# Minibinder design against a putative gamma-glutamylcyclotransferase

The target was a putative gamma-glutamylcyclotransferase from Subdoligranulum sp. APC924/74.

Target sequence: MNNRPVFVYGTLMTGQCADNRLEGAVFAGPARLDGYALYDLGRYPGIVAQPGGTVWGELWYTDDQTVEQMDLYEEEGSLYRRSPVRVLCGGTLREAEAYVYLHEVQGEPWTERWHAR

Starting binder sequence: MSPATKLKKMIPLFLMIAEEAMKSEDPILRELAREWKALLEKYGKIVNENPGLSDEENMKIIKEVQKAKRKVHERAYKLQ

Backbone model:
């Protein structure tokens, strides 16, 4: 059923422009991903592996169908890679998947939390 | 998943998203979404009528519909 934990940090988060993609999923809570940095990519946010970095987002439990739809939306394999991560949620470290940006980033990271205007 | 299967799943998902974007108060976003929906309807018909399209042909269609998606997404992102 909802056995696919996904960490979201950008347009899929509650109140962001694509949050309806998680309709039917179970919200677990705010979550923190360490070892990654958040970038504003000019069109949408992305994260890349970066020692010492931190990204704040949300942990959701979803299903295979929703992950398949997210892969299509996120252009998995081209724009992002769905990657295993561990996130801190409710004081406990949880296994999850996150969409990690596949291309090089430039400039300074965004702050640790995505905040579109 | 094969390009043919990806495209068959992508089109109905993207139509739903485009229809949501057409409800926007922003006239630019509405127009971009309308163009994207028209492209998706065109290729939805082509894919249904031509189940034997090659991987290369299906990938070309995927790239076109994704290009239109990115325009809608980029405008929606700027409006936040």
């Amino acid at each position: 059923m909802n056995n696919r934990p996904v960490f979201v940090y950008g347009t899929l988060m509650t109140g962001q422009c694509a949050d309806n993609r998680l309709e039917g999923a179970v919200f677990a809570g705010p979550a923190r991903l360490d070892g990654y940095a958040l970038y504003d990519l000019g069109r949408y946010p992305g994260i890349v592996a970066q020692p010492g970095g931190t990204v704040w987002g949300e942990l959701w439990y979803t299903d295979d169908q929703t992950v398949e739809q997210m892969d299509l939306y996120e252009e998995e394999g081209s724009l992002y890679r769905r990657s295993p991560v561990r996130v801190l949620c409710g004081g406990t470290l949880r296994e999850a998947e996150a969409y990690v940006y596949l291309h090089e980033v430039q400039g300074e990271p965004w702050t640790e939390r995505w905040h579109a205007r | 998943m094969s390009p043919a299967t990806k495209l068959k799943k992508m089109i109905p998902l993207f139509l739903m998203i485009a229809e949501e974007a057409m409800k926007s108060e922003d006239p630019i976003l509405r127009e971009l979404a309308r163009e994207w929906k028209a492209l998706l309807e065109k290729y939805g018909k082509i894919v249904n009528e031509n189940p034997g399209l090659s991987d290369e042909e299906n990938m070309k269609i995927i790239k076109e519909v994704q290009k239109a998606k990115r325009k809608v997404h980029e405008r929606a992102y700027k409006l936040q």

All structures and effects on binding described here were computed, not measured.

Step 1. Glu20Gln + Lys69His was predicted to bind worse than the starting design, which remained the baseline. The pair removed a negative charge from the binder's first helix and a positive one from its third. Neither design could be placed reliably on the target, so no contacts explained the difference.

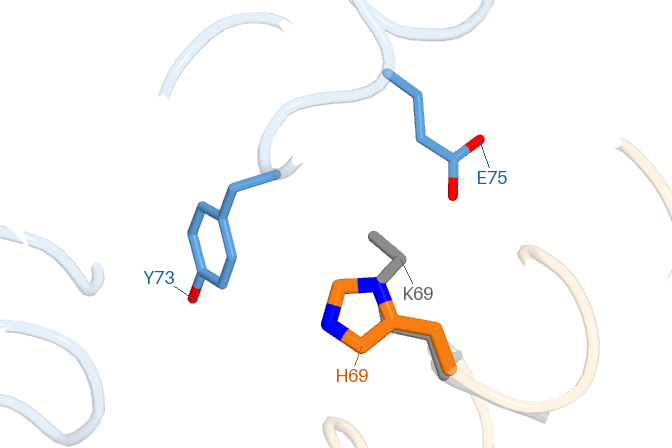
Lys69His near target Tyr73 and Glu75, with the old side chain in gray, the new one in orange and target residues in blue. In every panel, a dashed line is a polar contact in that particular model; the text follows the consensus of the predictions, so the two can differ.

Step 2. Glu20Asp + Lys69Arg was expected to hurt, and the starting design was kept. Both charges were preserved, with a shorter acid at binder position 20 and a broader basic group at 69. The binding mode was still uncertain, and the effects of the two changes could not be separated.

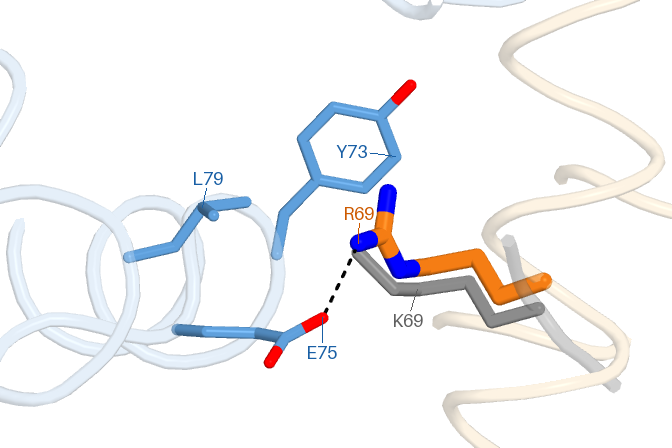
Lys69Arg with target Tyr73, Glu75 and Leu79.

Step 3. His73Arg was predicted to bind far better and became the baseline. Where the histidine design had lacked a defined position on the target, the new arginine in the third helix lay against target Tyr73 and formed a salt bridge with target Glu74. Arginine is longer than histidine and reliably positive, which probably let it cover the aromatic ring and reach the acid at once.

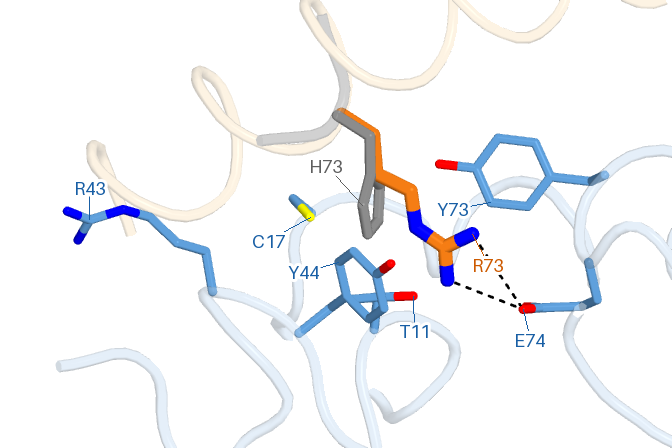
His73Arg among target Thr11, Cys17, Arg43, Tyr44, Tyr73 and Glu74.

Step 4. Gln66Met was expected to reduce affinity and was set aside. Glutamine and methionine at this third-helix position both rested against target Glu75. A nonpolar side chain may be a poorer neighbor for an acid than an amide is, but the contacts themselves showed no cause.

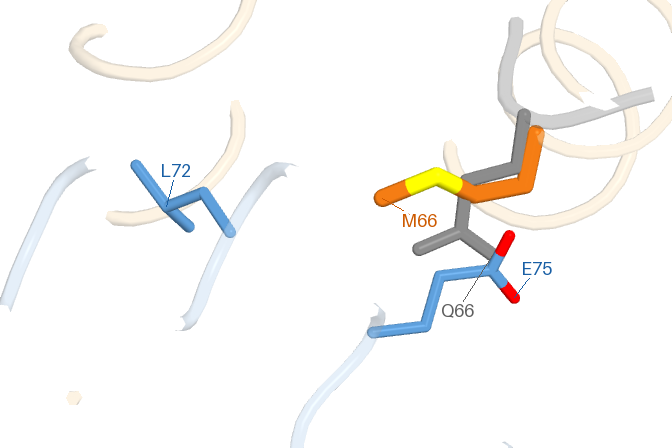
Gln66Met beside target Leu72 and Glu75.

Step 5. With Glu74Leu, the binder was predicted to bind worse, so the baseline stood. The glutamate, in the third helix, had only grazed Arg43 in a target loop, whereas leucine sat firmly against it. The closer contact apparently did not make up for removing a negative charge near the arginine.

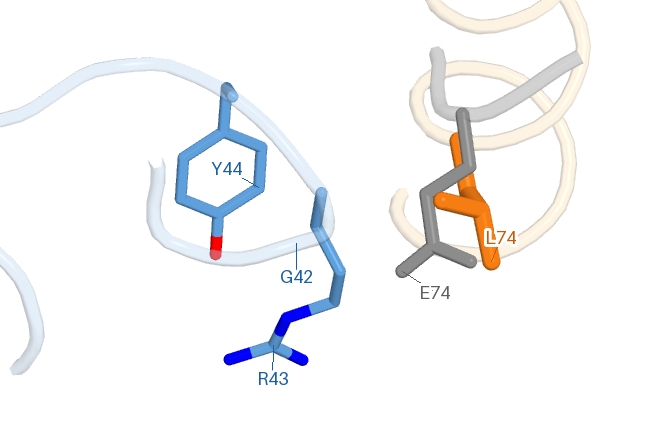
Glu74Leu next to target Gly42, Arg43 and Tyr44.

Step 6. Met10Glu was expected to hurt greatly and was dropped. The methionine, in the first helix, had made only light contact with target Leu72, yet the glutamate variant had no dependable binding mode. A charge beside that leucine, and near the acidic Glu68 of the same target helix, was a plausible cause.

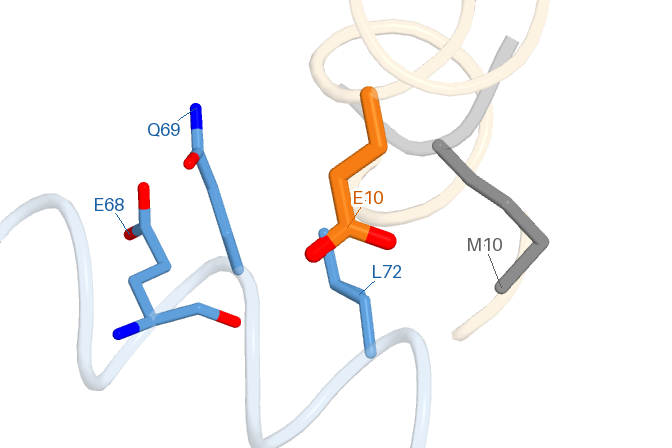
Met10Glu, with the variant laid onto the earlier design's pose, near target Glu68, Gln69 and Leu72.

Step 7. Leu13Phe + Gln66Met was expected to enhance affinity, and both changes entered the baseline. In the first helix, Leu13 had touched target Gln69 and Leu72, while Phe13 lay across target Gln69, Met70 and Tyr73. Met66 stayed against target Glu75. The binder also gained a backbone hydrogen bond between its Lys9 and target Gln69, firmer contact between its Met10 and target Leu72, and a hydrogen bond from its Arg73 to the backbone of target Tyr73. Binder Gln80 left target Cys17 and Ala116. Since Gln66Met alone had been unfavorable, the gain most likely came from phenylalanine, whose broad ring suited the methionine and tyrosine of the target helix.

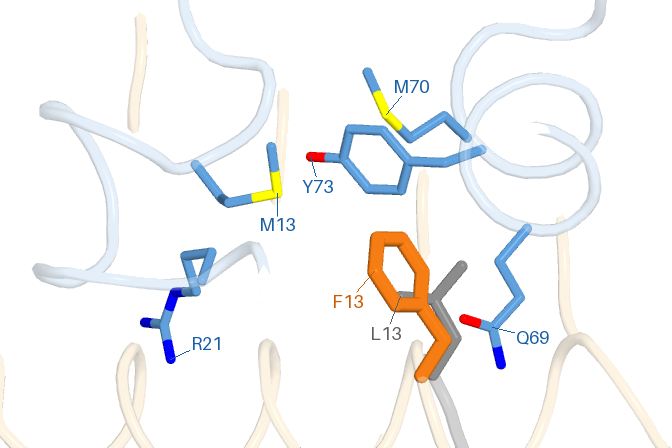
Leu13Phe, with the old binder laid onto the new pose, among target Met13, Arg21, Gln69, Met70 and Tyr73.

Step 8. Lys69Ile + Glu74Tyr was predicted to bind much worse and was not kept. Binder Lys69 had leaned on target Tyr73, hydrogen-bonded to its backbone and paired with target Glu75. Binder Glu74 had by then formed a salt bridge with target Arg43. The variant replaced both charged residues and could no longer be positioned with confidence, but the loss could not be assigned to either change.

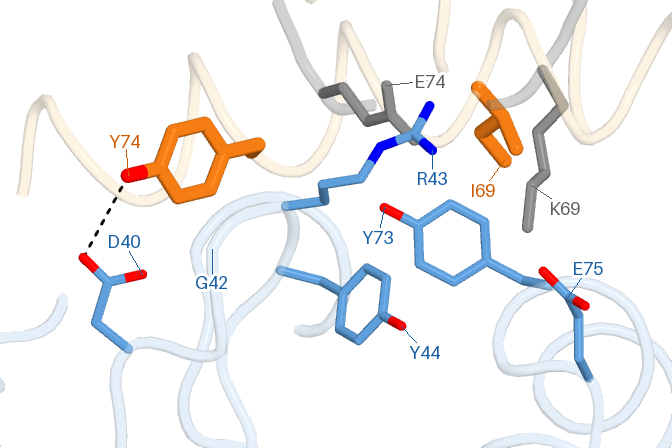
Glu74Tyr + Lys69Ile with target Asp40, Gly42, Arg43, Tyr44, Tyr73 and Glu75.

Step 9. A loss of affinity was expected from Trp36Val, which left the baseline unchanged. Neither side chain at this second-helix position made lasting contact with the target. Elsewhere, binder Tyr77 lost target Trp114 and binder Gln80 lost a hydrogen bond to target Gln16, while binder Arg73 and Gln80 picked up target Leu12 and Thr11, respectively. The effect was probably indirect, perhaps through the way the binder's helices fit together.

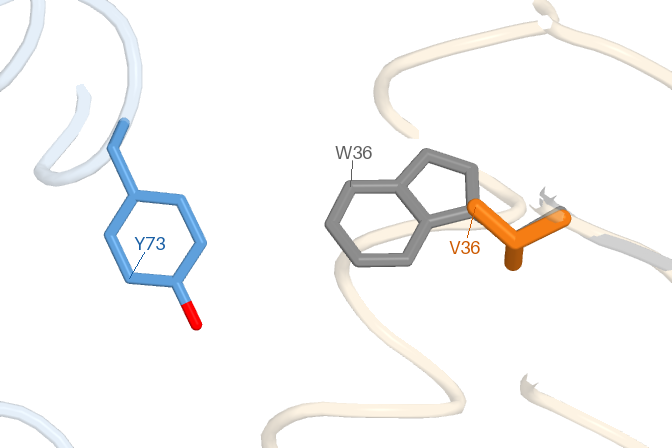
Trp36Val, with target Tyr73 shown.

Step 10. Tyr77His was expected to reduce affinity sharply and was rejected. The tyrosine, late in the third helix, had hydrogen-bonded to target Asp40 and nestled against Asp40, Gly42, Arg43, Tyr44, Pro45 and Trp114. Histidine kept the hydrogen bond and most of those neighbors, but no longer fitted closely against Asp40. Although binder Gln80 gained a hydrogen bond to target Trp114, binder Lys9 and Phe13 lost their links to target Gln69 and Met70. The smaller ring may have seated the whole binder differently, suggesting that the hydrogen bond alone was not enough.

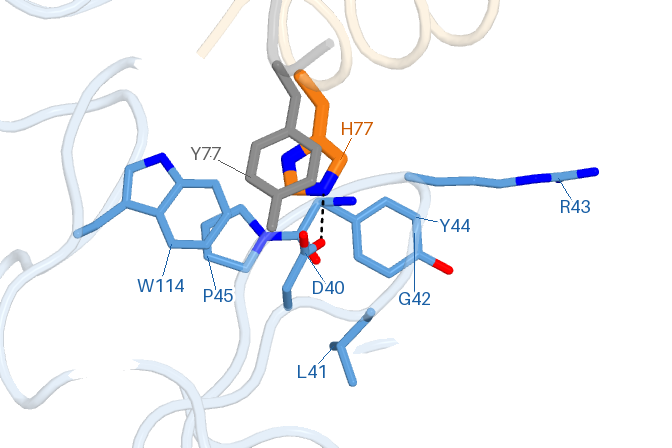
Tyr77His among target Asp40, Leu41, Gly42, Arg43, Tyr44, Pro45 and Trp114.

Step 11. The Met16Phe variant was predicted to bind worse, and methionine was retained. This first-helix residue had rested on target Arg21 and shared a backbone hydrogen bond with it. Phenylalanine met target Leu22 instead, and binder Tyr77 and Gln80 both lost contact with target Trp114. The rigid ring seemed to fit beside this target loop less well than the flexible methionine.

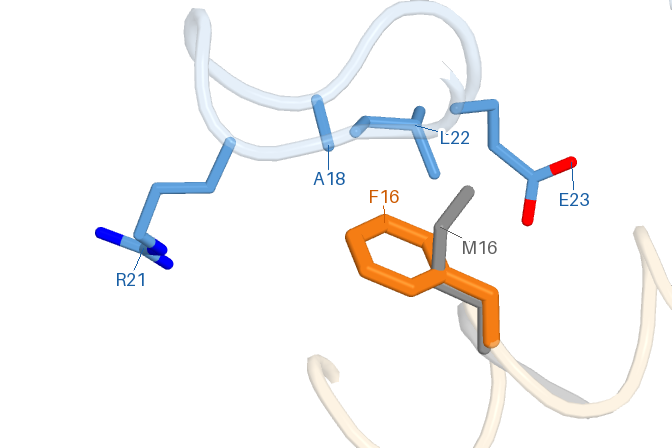
Met16Phe near target Ala18, Arg21, Leu22 and Glu23.

Step 12. Tyr77Ala was predicted to bind far worse and was discarded. Alanine has neither the hydroxyl that could bond to target Asp40 nor the ring that had covered the stretch from target Gly42 to Pro45. No reliable binding mode remained, consistent with the tyrosine serving as an anchor.

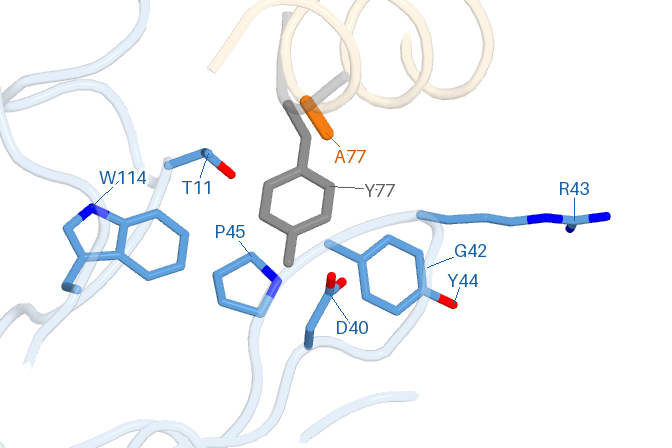
Tyr77Ala, with the variant laid onto the earlier design's pose, facing target Asp40, Gly42, Arg43, Tyr44, Pro45 and Trp114.

Step 13. Trp36Phe was expected to hurt substantially, so tryptophan stayed. Position 36 again had no persistent partner on the target. Binder Lys9 lost its backbone hydrogen bond with target Gln69 and binder Phe13 left target Met70, while binder Gln80 gained target Cys17. The tryptophan may help hold the first helix in place, though the contacts did not explain why phenylalanine was so costly.

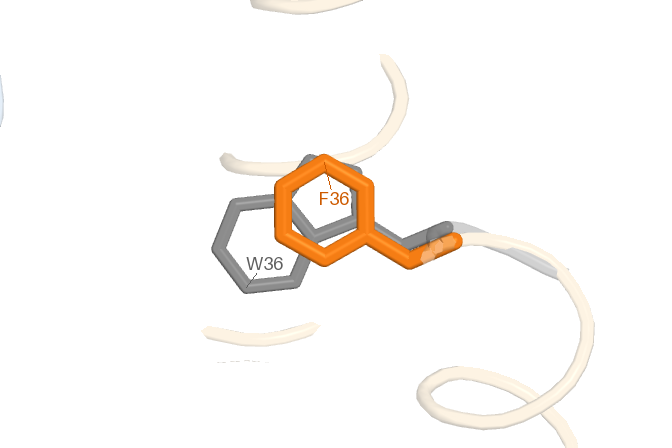
Trp36Phe, with the old binder laid onto the new pose and no target residue close enough to be drawn.

Step 14. A large drop in affinity was expected for Ile17Val + Tyr77Thr, and neither change was adopted. Binder Ile17, in the first helix, had touched target Arg21 and Tyr73, and binder Tyr77 had occupied the site beside target Asp40. With both shortened, the binder's placement became uncertain. The earlier results at position 77 suggested that losing the tyrosine could account for this, leaving the effect of valine unknown.

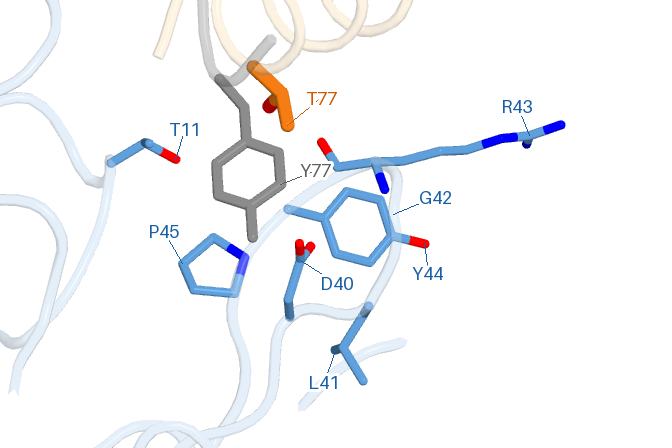
Tyr77Thr, with the variant laid onto the earlier design's pose, near target Thr11, Asp40, Gly42, Arg43, Tyr44 and Pro45.

Step 15. Phe14Ile + Glu74Tyr was predicted to bind much worse, and the baseline held. The pair removed a first-helix ring that had lain against target Tyr73, along with the acid paired with target Arg43, and the complex was no longer well defined. Glu74Tyr had also been present in step 8, which made it a suspect, but it was never tested alone.

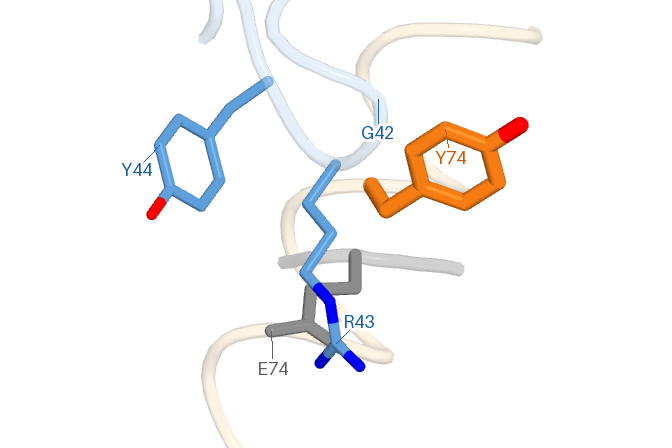
Glu74Tyr beside target Gly42, Arg43 and Tyr44.

Step 16. Arg73Thr + Tyr77Asp was expected to reduce affinity greatly and was not carried forward. Threonine was likely too short to replace the arginine's contacts with target Tyr73 and Glu74, and it lacked the charge. Aspartate put an acid where the binder's tyrosine had bonded to another acid, target Asp40. Either change could explain why the variant had no convincing position on the target.

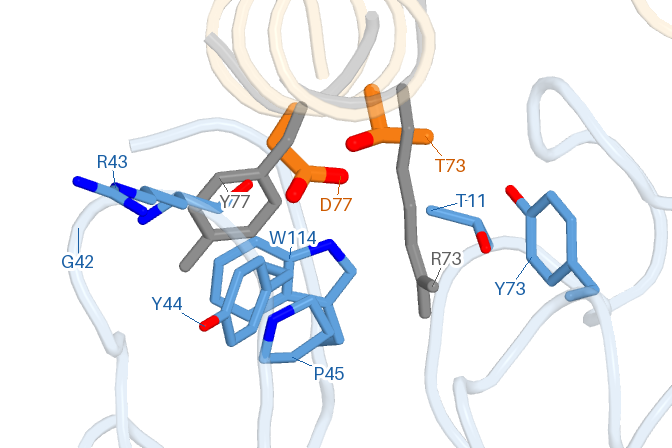
Tyr77Asp + Arg73Thr with target Thr11, Gly42, Arg43, Tyr44, Pro45, Tyr73 and Trp114.

Step 17. Lys69Met was predicted to bind far better and became the baseline. Methionine kept the lysine's contact with target Tyr73 but gave up its hydrogen bond to that residue's backbone and its salt bridge with target Glu75. Binder Arg73 switched its salt bridge from target Glu74 to Glu75. An uncharged, unbranched chain may have covered the tyrosine more comfortably while freeing Glu75 for the arginine, so the lysine's polar contacts appeared dispensable.

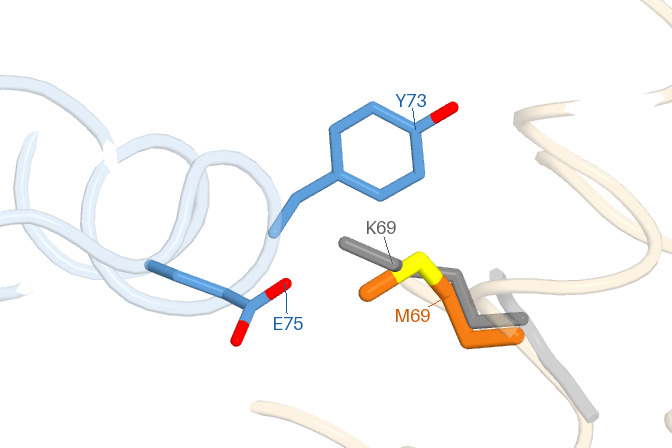
Lys69Met beside target Tyr73 and Glu75.

The best design carried Leu13Phe + Gln66Met + Lys69Met + His73Arg. It was predicted to bind far better than the starting design, with a confidently modelled interface formed by its first and third helices.

Final binder sequence: MSPATKLKKMIPFFLMIAEEAMKSEDPILRELAREWKALLEKYGKIVNENPGLSDEENMKIIKEVMKAMRKVRERAYKLQ

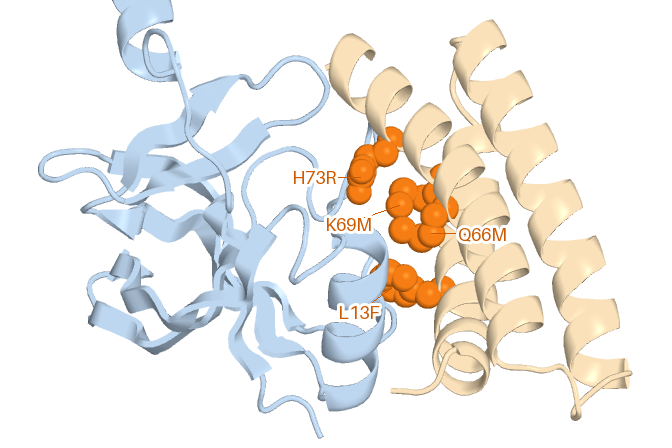
The final complex, with the target in pale blue, the binder in pale orange and the side chains that differ from the start as orange spheres.

The predictions favored surrounding target Tyr73 and its helix with aromatic and nonpolar side chains. Binder Phe13, Phe14, Ile17 and Met69 all met that tyrosine, and binder Met10 lay against target Leu72. The best-supported choices were phenylalanine at 13 and methionine at 69, while an acid at 10 was one to avoid.

Around this patch, they favored positive charges facing the target's acids. Arginine at binder position 73 mattered most clearly, contacting target Tyr73 and pairing with Glu75. Binder Arg70 also paired with target Glu75, and binder Lys9 with target Glu68, though neither was varied. Met66 was carried along without evidence that it helped.

At the second site, the predictions favored tyrosine at binder position 77, bonded to target Asp40 and set against Gly42 through Pro45 and, in the final model, Trp110. Every variant with a smaller residue there was predicted to bind far worse. They also favored keeping binder Glu74 beside target Arg43, avoiding phenylalanine at 16, and preserving binder Trp36 even though it made no lasting contact with the target.